# Editing a nanobody against a bacterial DUF302 protein

Our target is a bacterial DUF302 domain-containing protein: MTGGSSTMAPHSDRGIIDERSRHSVEQTVQSLTALLHAKGVTLFALVDHSGEAAKIGMTMPPTKLLIFGNPKAGTPLMLAAPSVAIDLPLKILVWEDARGRTWLSYNSPAYLQERHGVPQALLPNIAVVETLARAAGE

Our starting binder is this nanobody: QVQLVEYGGGSVQAGGYLRLSCVASGSISSIDAMGWYRQAPGKERELVASINDKGSPYYADSVKGRFTISRDNAKNTVYLQMNSLKPEDTAVYYCAALTLGGGPKQYWGQGTQVTVSS

The two are predicted to dock like this:
């Protein structure tokens, strides 16, 4: 049964894990960037959705997507379950809800495993996303 | 557990340069990255540059090509060479260290003022 467990998290029932952050979106993004760098994980892109909206004169709450990974972790996944490549590199969305609360959201490892048939032995290669999100929100 | 002391702040004219240093002491073997944050009045503290334990640097877009971070492991010291300084670089610069063992933890220095006048 997916998604029946969390009335406190915006998306828990659709293969998305939402972690609450104690910090602003900007501070959370900076913490996550520092964590990725300290672990030697490449930050491939930062997509600033709210900043792009502002460029065309539209307003939305702060919303930023970090896309990150390394081929050491990703290559075995794609060799074993090629379709997982559509959901890689791993990514975390950092965003502010209507009440001003900051969240980190990401595809759950269980969702990715079930969706693509990821072998159990390779689950640690995607589970790092949970560790990073939790740490960045602390 | 980790103590950080910054040196090298001051005032310069736009286009000038400064070099900051940060000396780490205490449980320094646990440090996974060191770097610099800055905070201008009324703004949130922002990450400027970082260097991890393998010597790989990270730079914020606003300073790329102008600032260089480096590390002297023998002296447990991290440097920030700041070239082509602009008035918008004016801030208090804080050295920071990040440890990951036992859960992530960030340590801070006391800060050093950098003022860039036009």
């Amino acid at each position: 049964m997916t998604g029946g467990s969390s009335t406190m998290a915006p998306h828990s029932d659709r293969g998305i894990i939402d972690e609450r952050s104690r910090h602003s979106v900007e501070q959370t993004v900076q913490s996550l960037t520092a964590l990725l760098h300290a672990k030697g994980v490449t930050l491939f892109a930062l997509v600033d959705h709210s900043g792009e909206a502002a460029k065309i004169g539209m307003t939305m709450p702060p919303t930023k997507l970090l896309i990150f990974g390394n081929p050491k972790a990703g290559t075995p996944l794609m060799l074993a379950a090629p379709s997982v490549a559509i959901d890689l590199p791993l990514k975390i969305l950092v965003w502010e809800d209507a009440r001003g609360r900051t969240w980190l959201s990401y595809n759950s490892p269980a969702y990715l495993q079930e969706r693509h048939g990821v072998p159990q032995a390779l689950l640690p290669n995607i589970a790092v996303v949970e560790t990073l999100a939790r740490a960045a929100g602390e | 557990q980790v103590q950080l002391v910054e040196y090298g702040g001051g005032s310069v004219q736009a286009g000038g340069y400064l070099r900051l240093s940060c000396v780490a002491s205490g449980s320094i073997s646990s440090i996974d990255a060191m770097g610099w944050y800055r905070q201008a009045p009324g703004k949130e503290r922002e990450l400027v540059a970082s260097i991890n334990d393998k010597g790989s640097p990270y730079y914020a877009d606003s300073v790329k090509g102008r600032f260089t971070i480096s590390r002297d492991n023998a002296k447990n010291t991290v440097y920030l060479q700041m070239n082509s300084l602009k008035p918008e670089d004016t801030a208090v610069y804080y050295c920071a260290a990040l440890t990951l063992g036992g859960g992530p933890k960030q340590y801070w220095g006391q800060g050093t003022q950098v003022t860039v006048s036009s």

The site is mainly one target helix, from Gln27 to Lys39, with Ser24 and Gly40 in flanking loops and Ala135 on another helix. The nanobody's framework meets the Gln27 end, CDR2 gathers around His37, and CDR3 lies against Ala34, Leu35, Ala38, Lys39 and Ala135.

Every structure here is a computer model, and every binding effect is calculated from those models rather than measured. We number residues sequentially along each chain, without an antibody numbering scheme. Each edit is made to the binder and compared with the baseline, the best design so far.

## p.Gly101Arg

We begin with p.Gly101Arg, which is predicted to improve affinity. Neither glycine nor arginine keeps a lasting target contact at this CDR3 position. A less flexible loop or the added charge might help, but the contacts offer no explanation. Arg101 joins the baseline.

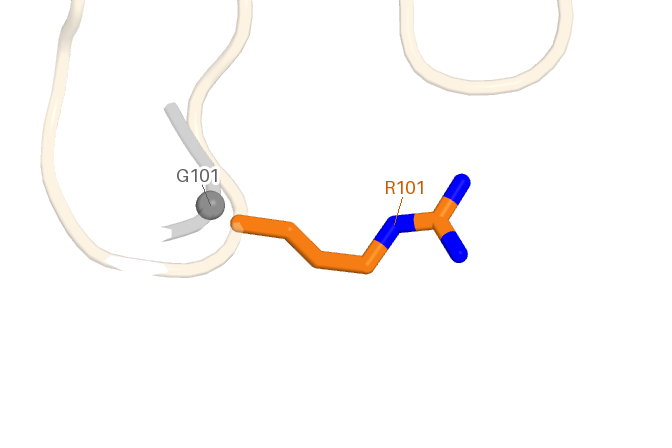
Here is p.Gly101Arg, with the old residue gray and the new one orange; target residues, blue in these close-ups, are too distant to appear. These views use one predicted model apiece and draw its polar contacts as dashes; a bond that most other predictions lack is treated as absent in the text.

## p.Tyr58Thr

Scoring places p.Tyr58Thr far below the baseline in predicted binding. In CDR2, Tyr58 rests against the target's Thr33 and His37, and with threonine the model finds no reliable docking. The short side chain probably cannot cover the same surface, so we keep tyrosine.

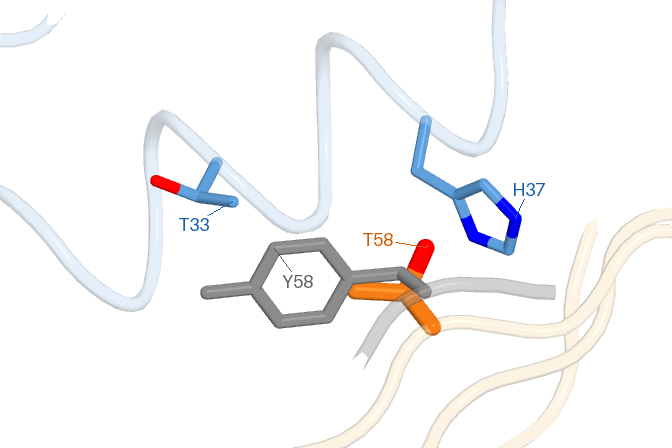
We see p.Tyr58Thr beside the target's Thr33 and His37.

## p.Tyr58Trp

For predicted binding, p.Tyr58Trp is about neutral. Tryptophan meets Thr33 and His37 just as tyrosine does. Taken with threonine, this suggests that a broad aromatic face matters here, while a larger ring system adds little. Tyr58 stays.

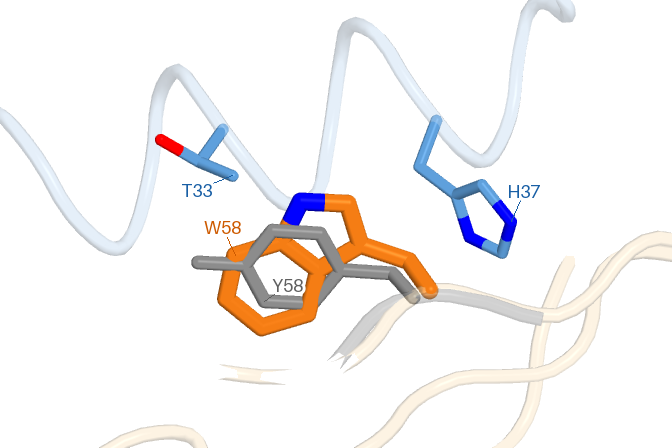
This view shows p.Tyr58Trp with target residues Thr33 and His37.

## p.Asp32Glu

The computed outcome of p.Asp32Glu is a large loss of binding. Asp32, in CDR1, only grazes the target's Ala38, yet glutamate leaves the complex without a dependable arrangement. The charge is unchanged, so length or local loop geometry may be responsible. We retain aspartate.

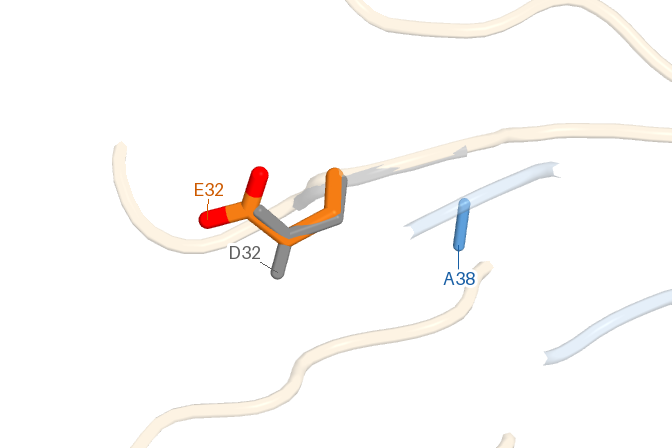
The p.Asp32Glu variant is laid onto the earlier pose, near target Ala38.

## p.Asn52Thr

Following p.Asn52Thr, the modelled complex shows severely impaired binding. Asn52 in CDR2 lies against the target's His37 and hydrogen-bonds to its backbone. With threonine, the binder's placement becomes uncertain. Threonine is polar too, but its shorter, branched side chain may not reach that backbone. Asparagine remains.

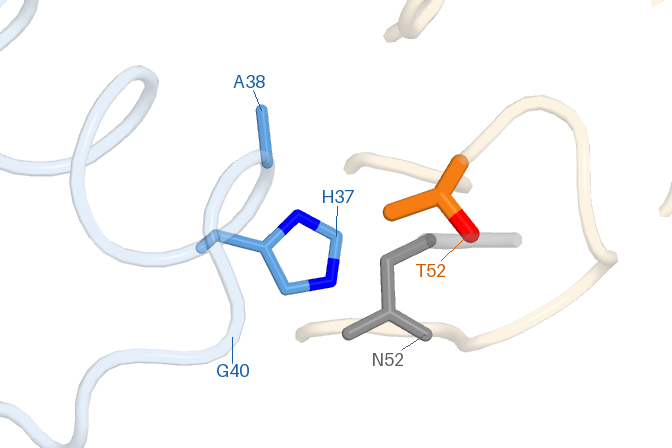
Target residues His37, Ala38 and Gly40 surround p.Asn52Thr.

## p.Asn52Leu

Next, p.Asn52Leu is predicted to weaken affinity sharply. Leucine is close to asparagine in size, but its side chain cannot make the hydrogen bond to His37, and no convincing complex emerges. Filling the space is apparently insufficient, and we leave this edit behind.

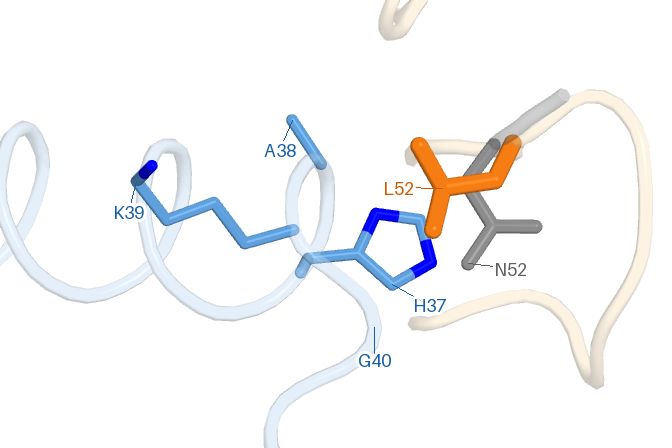
Overlaid on the earlier pose, p.Asn52Leu appears with target His37, Ala38, Lys39 and Gly40.

## p.Ser50Arg

In modelled binding, p.Ser50Arg lands far below the baseline. Ser50 is another CDR2 residue that hydrogen-bonds to the target's His37. With arginine we get no trustworthy pose, plausibly because a long, charged side chain crowds a spot suited to a small hydroxyl group. Serine stays.

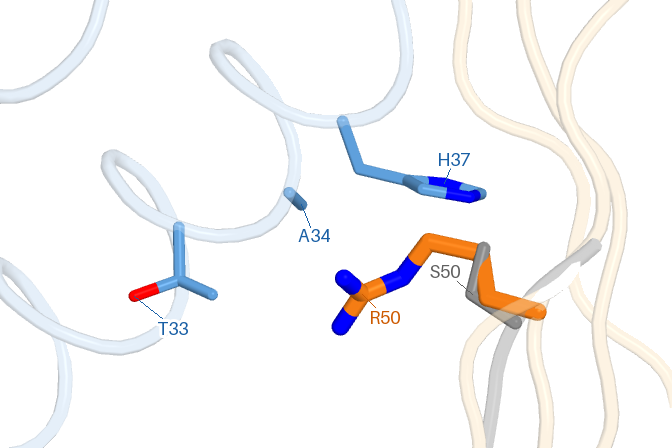
Here p.Ser50Arg is drawn with target Thr33, Ala34 and His37.

## p.Pro57Tyr

For binding, p.Pro57Tyr is predicted to be strongly detrimental. Pro57 only brushes the target's His37, but the tyrosine variant cannot be placed with confidence. Proline restricts the backbone, so its role may be to position its CDR2 neighbours Ser56 and Tyr58, which both engage His37. We keep it.

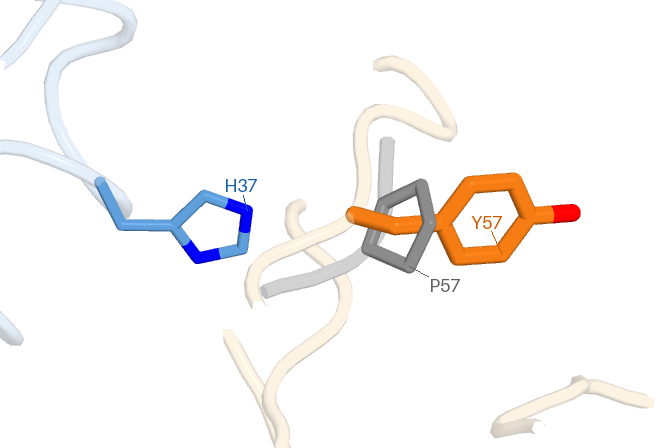
We see p.Pro57Tyr next to the target's His37.

## p.Asn52Tyr

The expected outcome of p.Asn52Tyr is a steep loss of binding. The model gives no settled complex in place of asparagine's contacts with His37. A shorter polar residue, a nonpolar one and an aromatic one all fare poorly, suggesting that the reach and hydrogen bonding of the amide matter together. Asn52 stays.

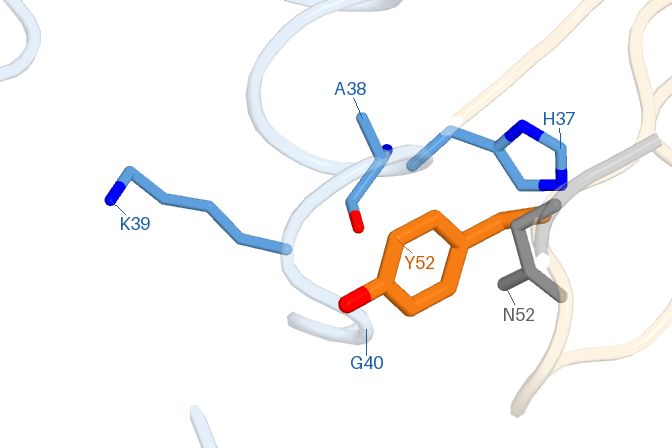
The p.Asn52Tyr variant is superimposed on the earlier pose, with target His37, Ala38, Lys39 and Gly40.

## p.Gln106Tyr

Following p.Gln106Tyr, the complex shows greatly improved binding in the prediction. Gln106 in CDR3 has no consistent target contact, whereas tyrosine lightly touches the target's Ser31 and Ala34. Small residues leave room for a ring to approach a helix, although such light contact may not explain the whole gain. Tyr106 joins Arg101 in the baseline.

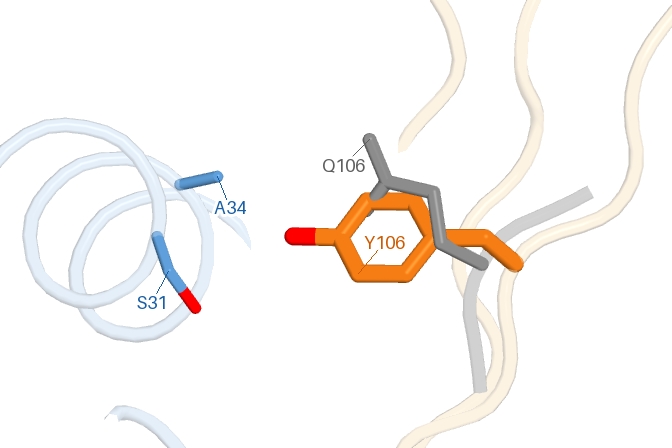
This view shows p.Gln106Tyr with target Ser31 and Ala34.

## p.Asp32Tyr

Back in CDR1, p.Asp32Tyr is predicted to weaken affinity greatly. Aspartate's faint contact with the target's Ala38 gives way to an uncertain docking. Both glutamate and tyrosine are larger than aspartate, so space may be tight, or aspartate may help shape the loop. The baseline keeps Asp32.

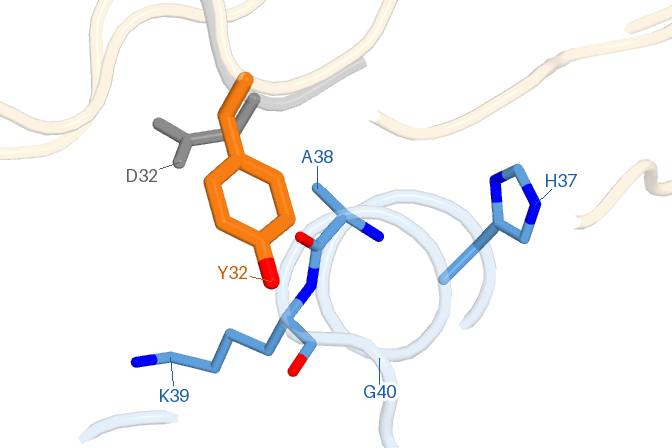
Placed on the earlier pose, p.Asp32Tyr is shown with target His37, Ala38, Lys39 and Gly40.

## p.Leu98Arg

Scoring puts the predicted binding of p.Leu98Arg far beneath the baseline. Leu98 in CDR3 nestles against the target's Ala34, Leu35 and Ala38, a nonpolar patch. Arginine yields no credible pose, probably because this patch offers nothing to compensate for burying a charge. Leucine remains.

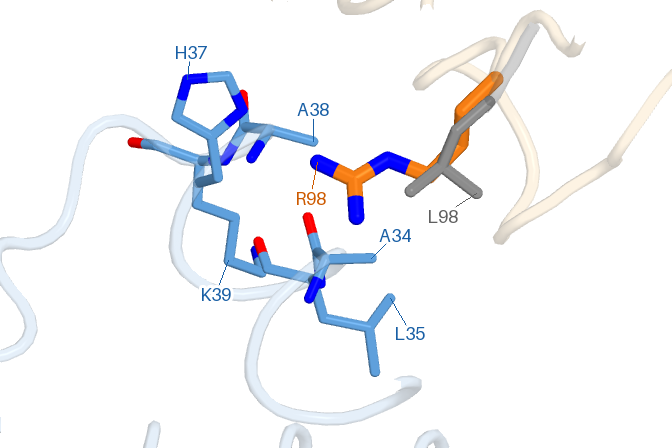
Here p.Leu98Arg is laid onto the earlier pose, alongside target Ala34, Leu35, His37, Ala38 and Lys39.

## p.Pro104Tyr

For modelled binding, p.Pro104Tyr is detrimental. Pro104 in CDR3 sits against the target's Leu35 and Ala135. Tyrosine keeps those contacts, reaches Thr131 and adds a hydrogen bond to Lys39, so the contacts alone do not explain the loss. Proline's hold on the loop may be worth more than these additions, and we keep it.

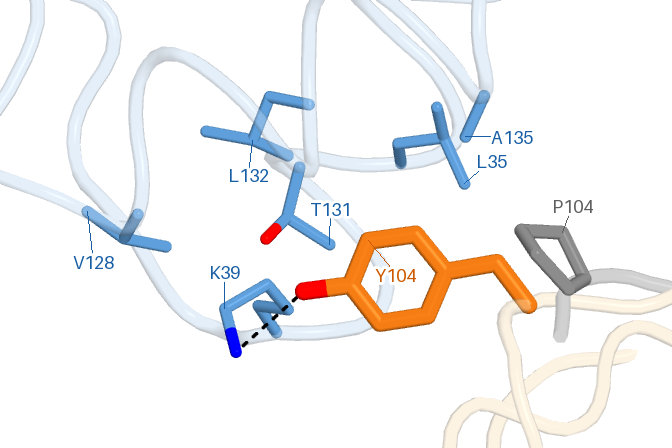
We see p.Pro104Tyr with target Leu35, Lys39, Val128, Thr131, Leu132 and Ala135.

## p.Met34Thr

The predicted outcome of p.Met34Thr is a gain in binding. Neither residue at this CDR1 position holds a contact with the target. Elsewhere, the binder's Glu44 loses a hydrogen bond that it makes to the target's Gln27 in the baseline. Position 34 usually faces a nanobody's core, so the benefit may be indirect, but the contacts leave it unexplained. Thr34 enters the baseline.

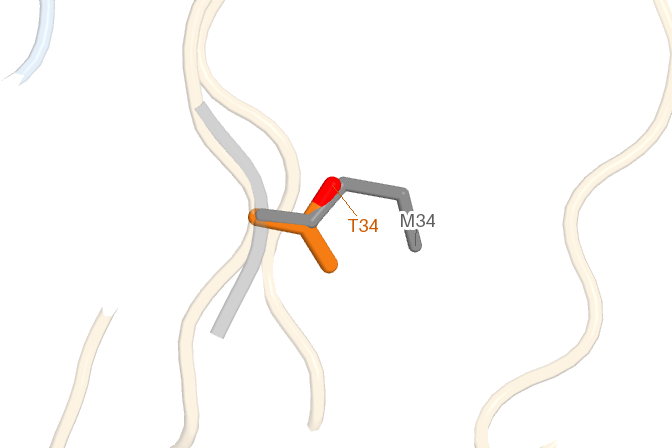
This is p.Met34Thr, with no target residue near enough to draw.

## p.Thr99Val

Following p.Thr99Val, computed binding is essentially unchanged. The edit swaps a hydroxyl for a methyl group in CDR3, and neither side chain regularly meets the target. That hydroxyl appears to matter little for binding, and the baseline retains Thr99.

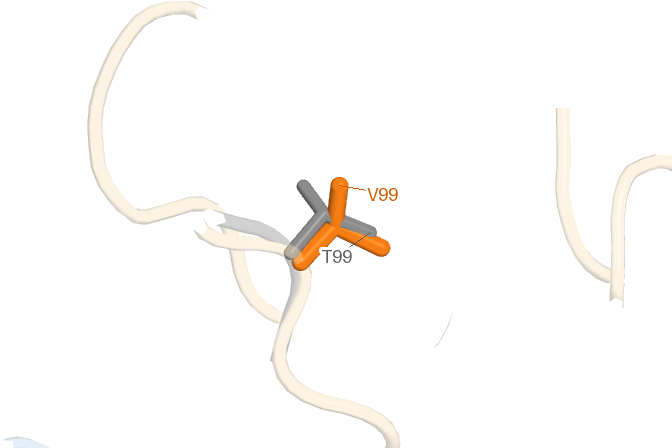
The close-up of p.Thr99Val has no target residue within range.

## p.Pro104Leu

With p.Pro104Leu, we get a much weaker predicted affinity. Leucine still touches the target's Ala135 but loses Leu35, and the binder's Leu98 loses its own contact with Leu35 as well. That wider effect, together with the tyrosine result, suggests that proline holds CDR3 in a shape that fits the target. Pro104 stays.

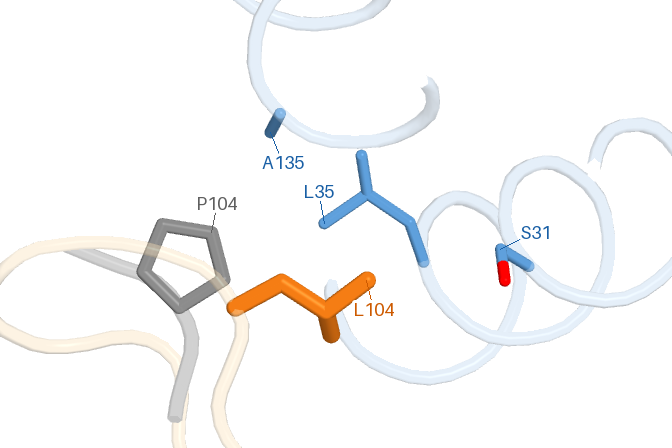
Target Ser31, Leu35 and Ala135 frame p.Pro104Leu.

## p.Leu98Ser

Scoring leaves p.Leu98Ser far below the baseline in expected binding. Serine is too small and polar to reproduce leucine's cover over Ala34, Leu35 and Ala38, and no well-defined complex results. Since long, charged arginine also fares badly, we infer that this position needs nonpolar bulk. We keep Leu98.

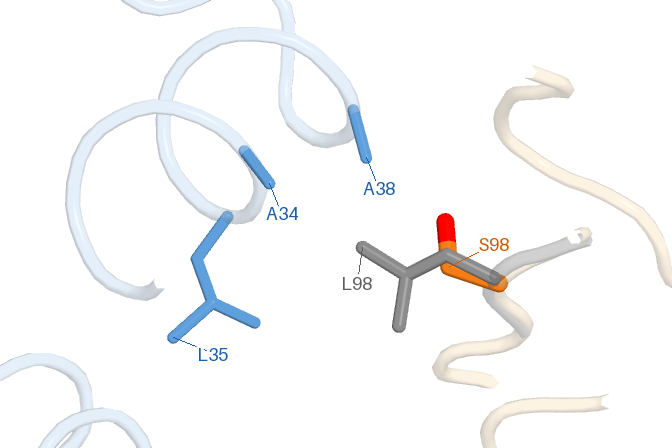
The p.Leu98Ser variant is overlaid on the earlier pose, with target Ala34, Leu35 and Ala38.

## p.Ile28Thr

For binding, p.Ile28Thr is predicted to be roughly neutral. This CDR1 position makes no sustained target contact with either side chain, which may be why a more polar residue is tolerated. The baseline keeps Ile28.

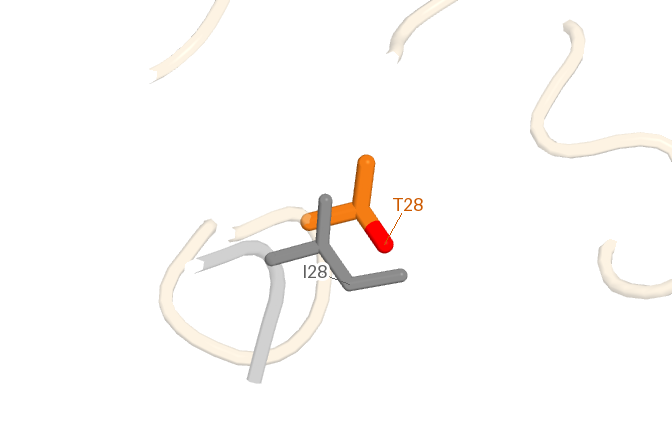
Here is p.Ile28Thr, with no target residue close enough to show.

## p.Met34Thr/p.Gly101Arg/p.Gln106Tyr

The best design overall carries p.Met34Thr/p.Gly101Arg/p.Gln106Tyr. Its modelled interface is confident, and its predicted binding is far better than that of the starting nanobody.

Its sequence is: QVQLVEYGGGSVQAGGYLRLSCVASGSISSIDATGWYRQAPGKERELVASINDKGSPYYADSVKGRFTISRDNAKNTVYLQMNSLKPEDTAVYYCAALTLRGGPKYYWGQGTQVTVSS

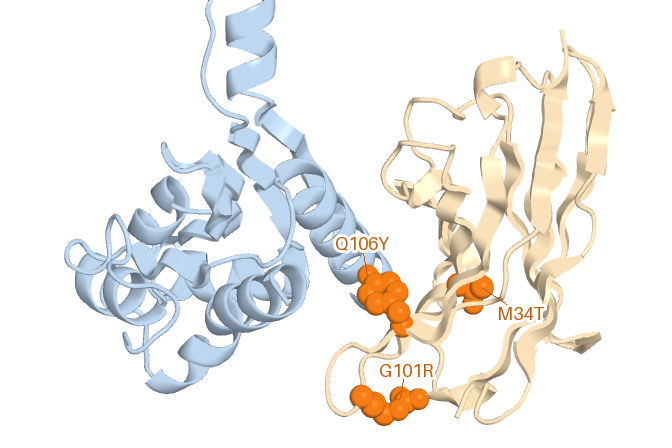
The whole final complex shows the target in pale blue, the binder in pale orange and the changed side chains as orange spheres.

## What this target wants from a binder

The predictions favor a binder that meets the target's His37 with well-placed polar groups and a ring. In CDR2, that means small Ser50, the amide of Asn52, the backbone of Ser56, and tyrosine or tryptophan at position 58, which also covers the target's Thr33.

Around the target's Ala34, Leu35 and Ala38, they favor nonpolar contact, supplied by the binder's Leu98 and by Pro104, which also reaches Ala135. The binder's Ala33 and Leu100 add cover over Ala38, while framework residues Glu44, Arg45 and Leu47 hydrogen-bond to the target's Ser24, Gln27 and Gln30, respectively. These supporting positions go unedited, so their preferences remain open.

The predicted gains come from positions with little or no direct contact: Tyr106 most strongly, along with Arg101 and Thr34. The models argue against enlarging the binder's Asp32 or Ser50, replacing Asn52, removing the ring at 58, or putting a charged or small polar residue at 98. They also favor keeping Pro57 and Pro104, even when a replacement at 104 touches more of the target.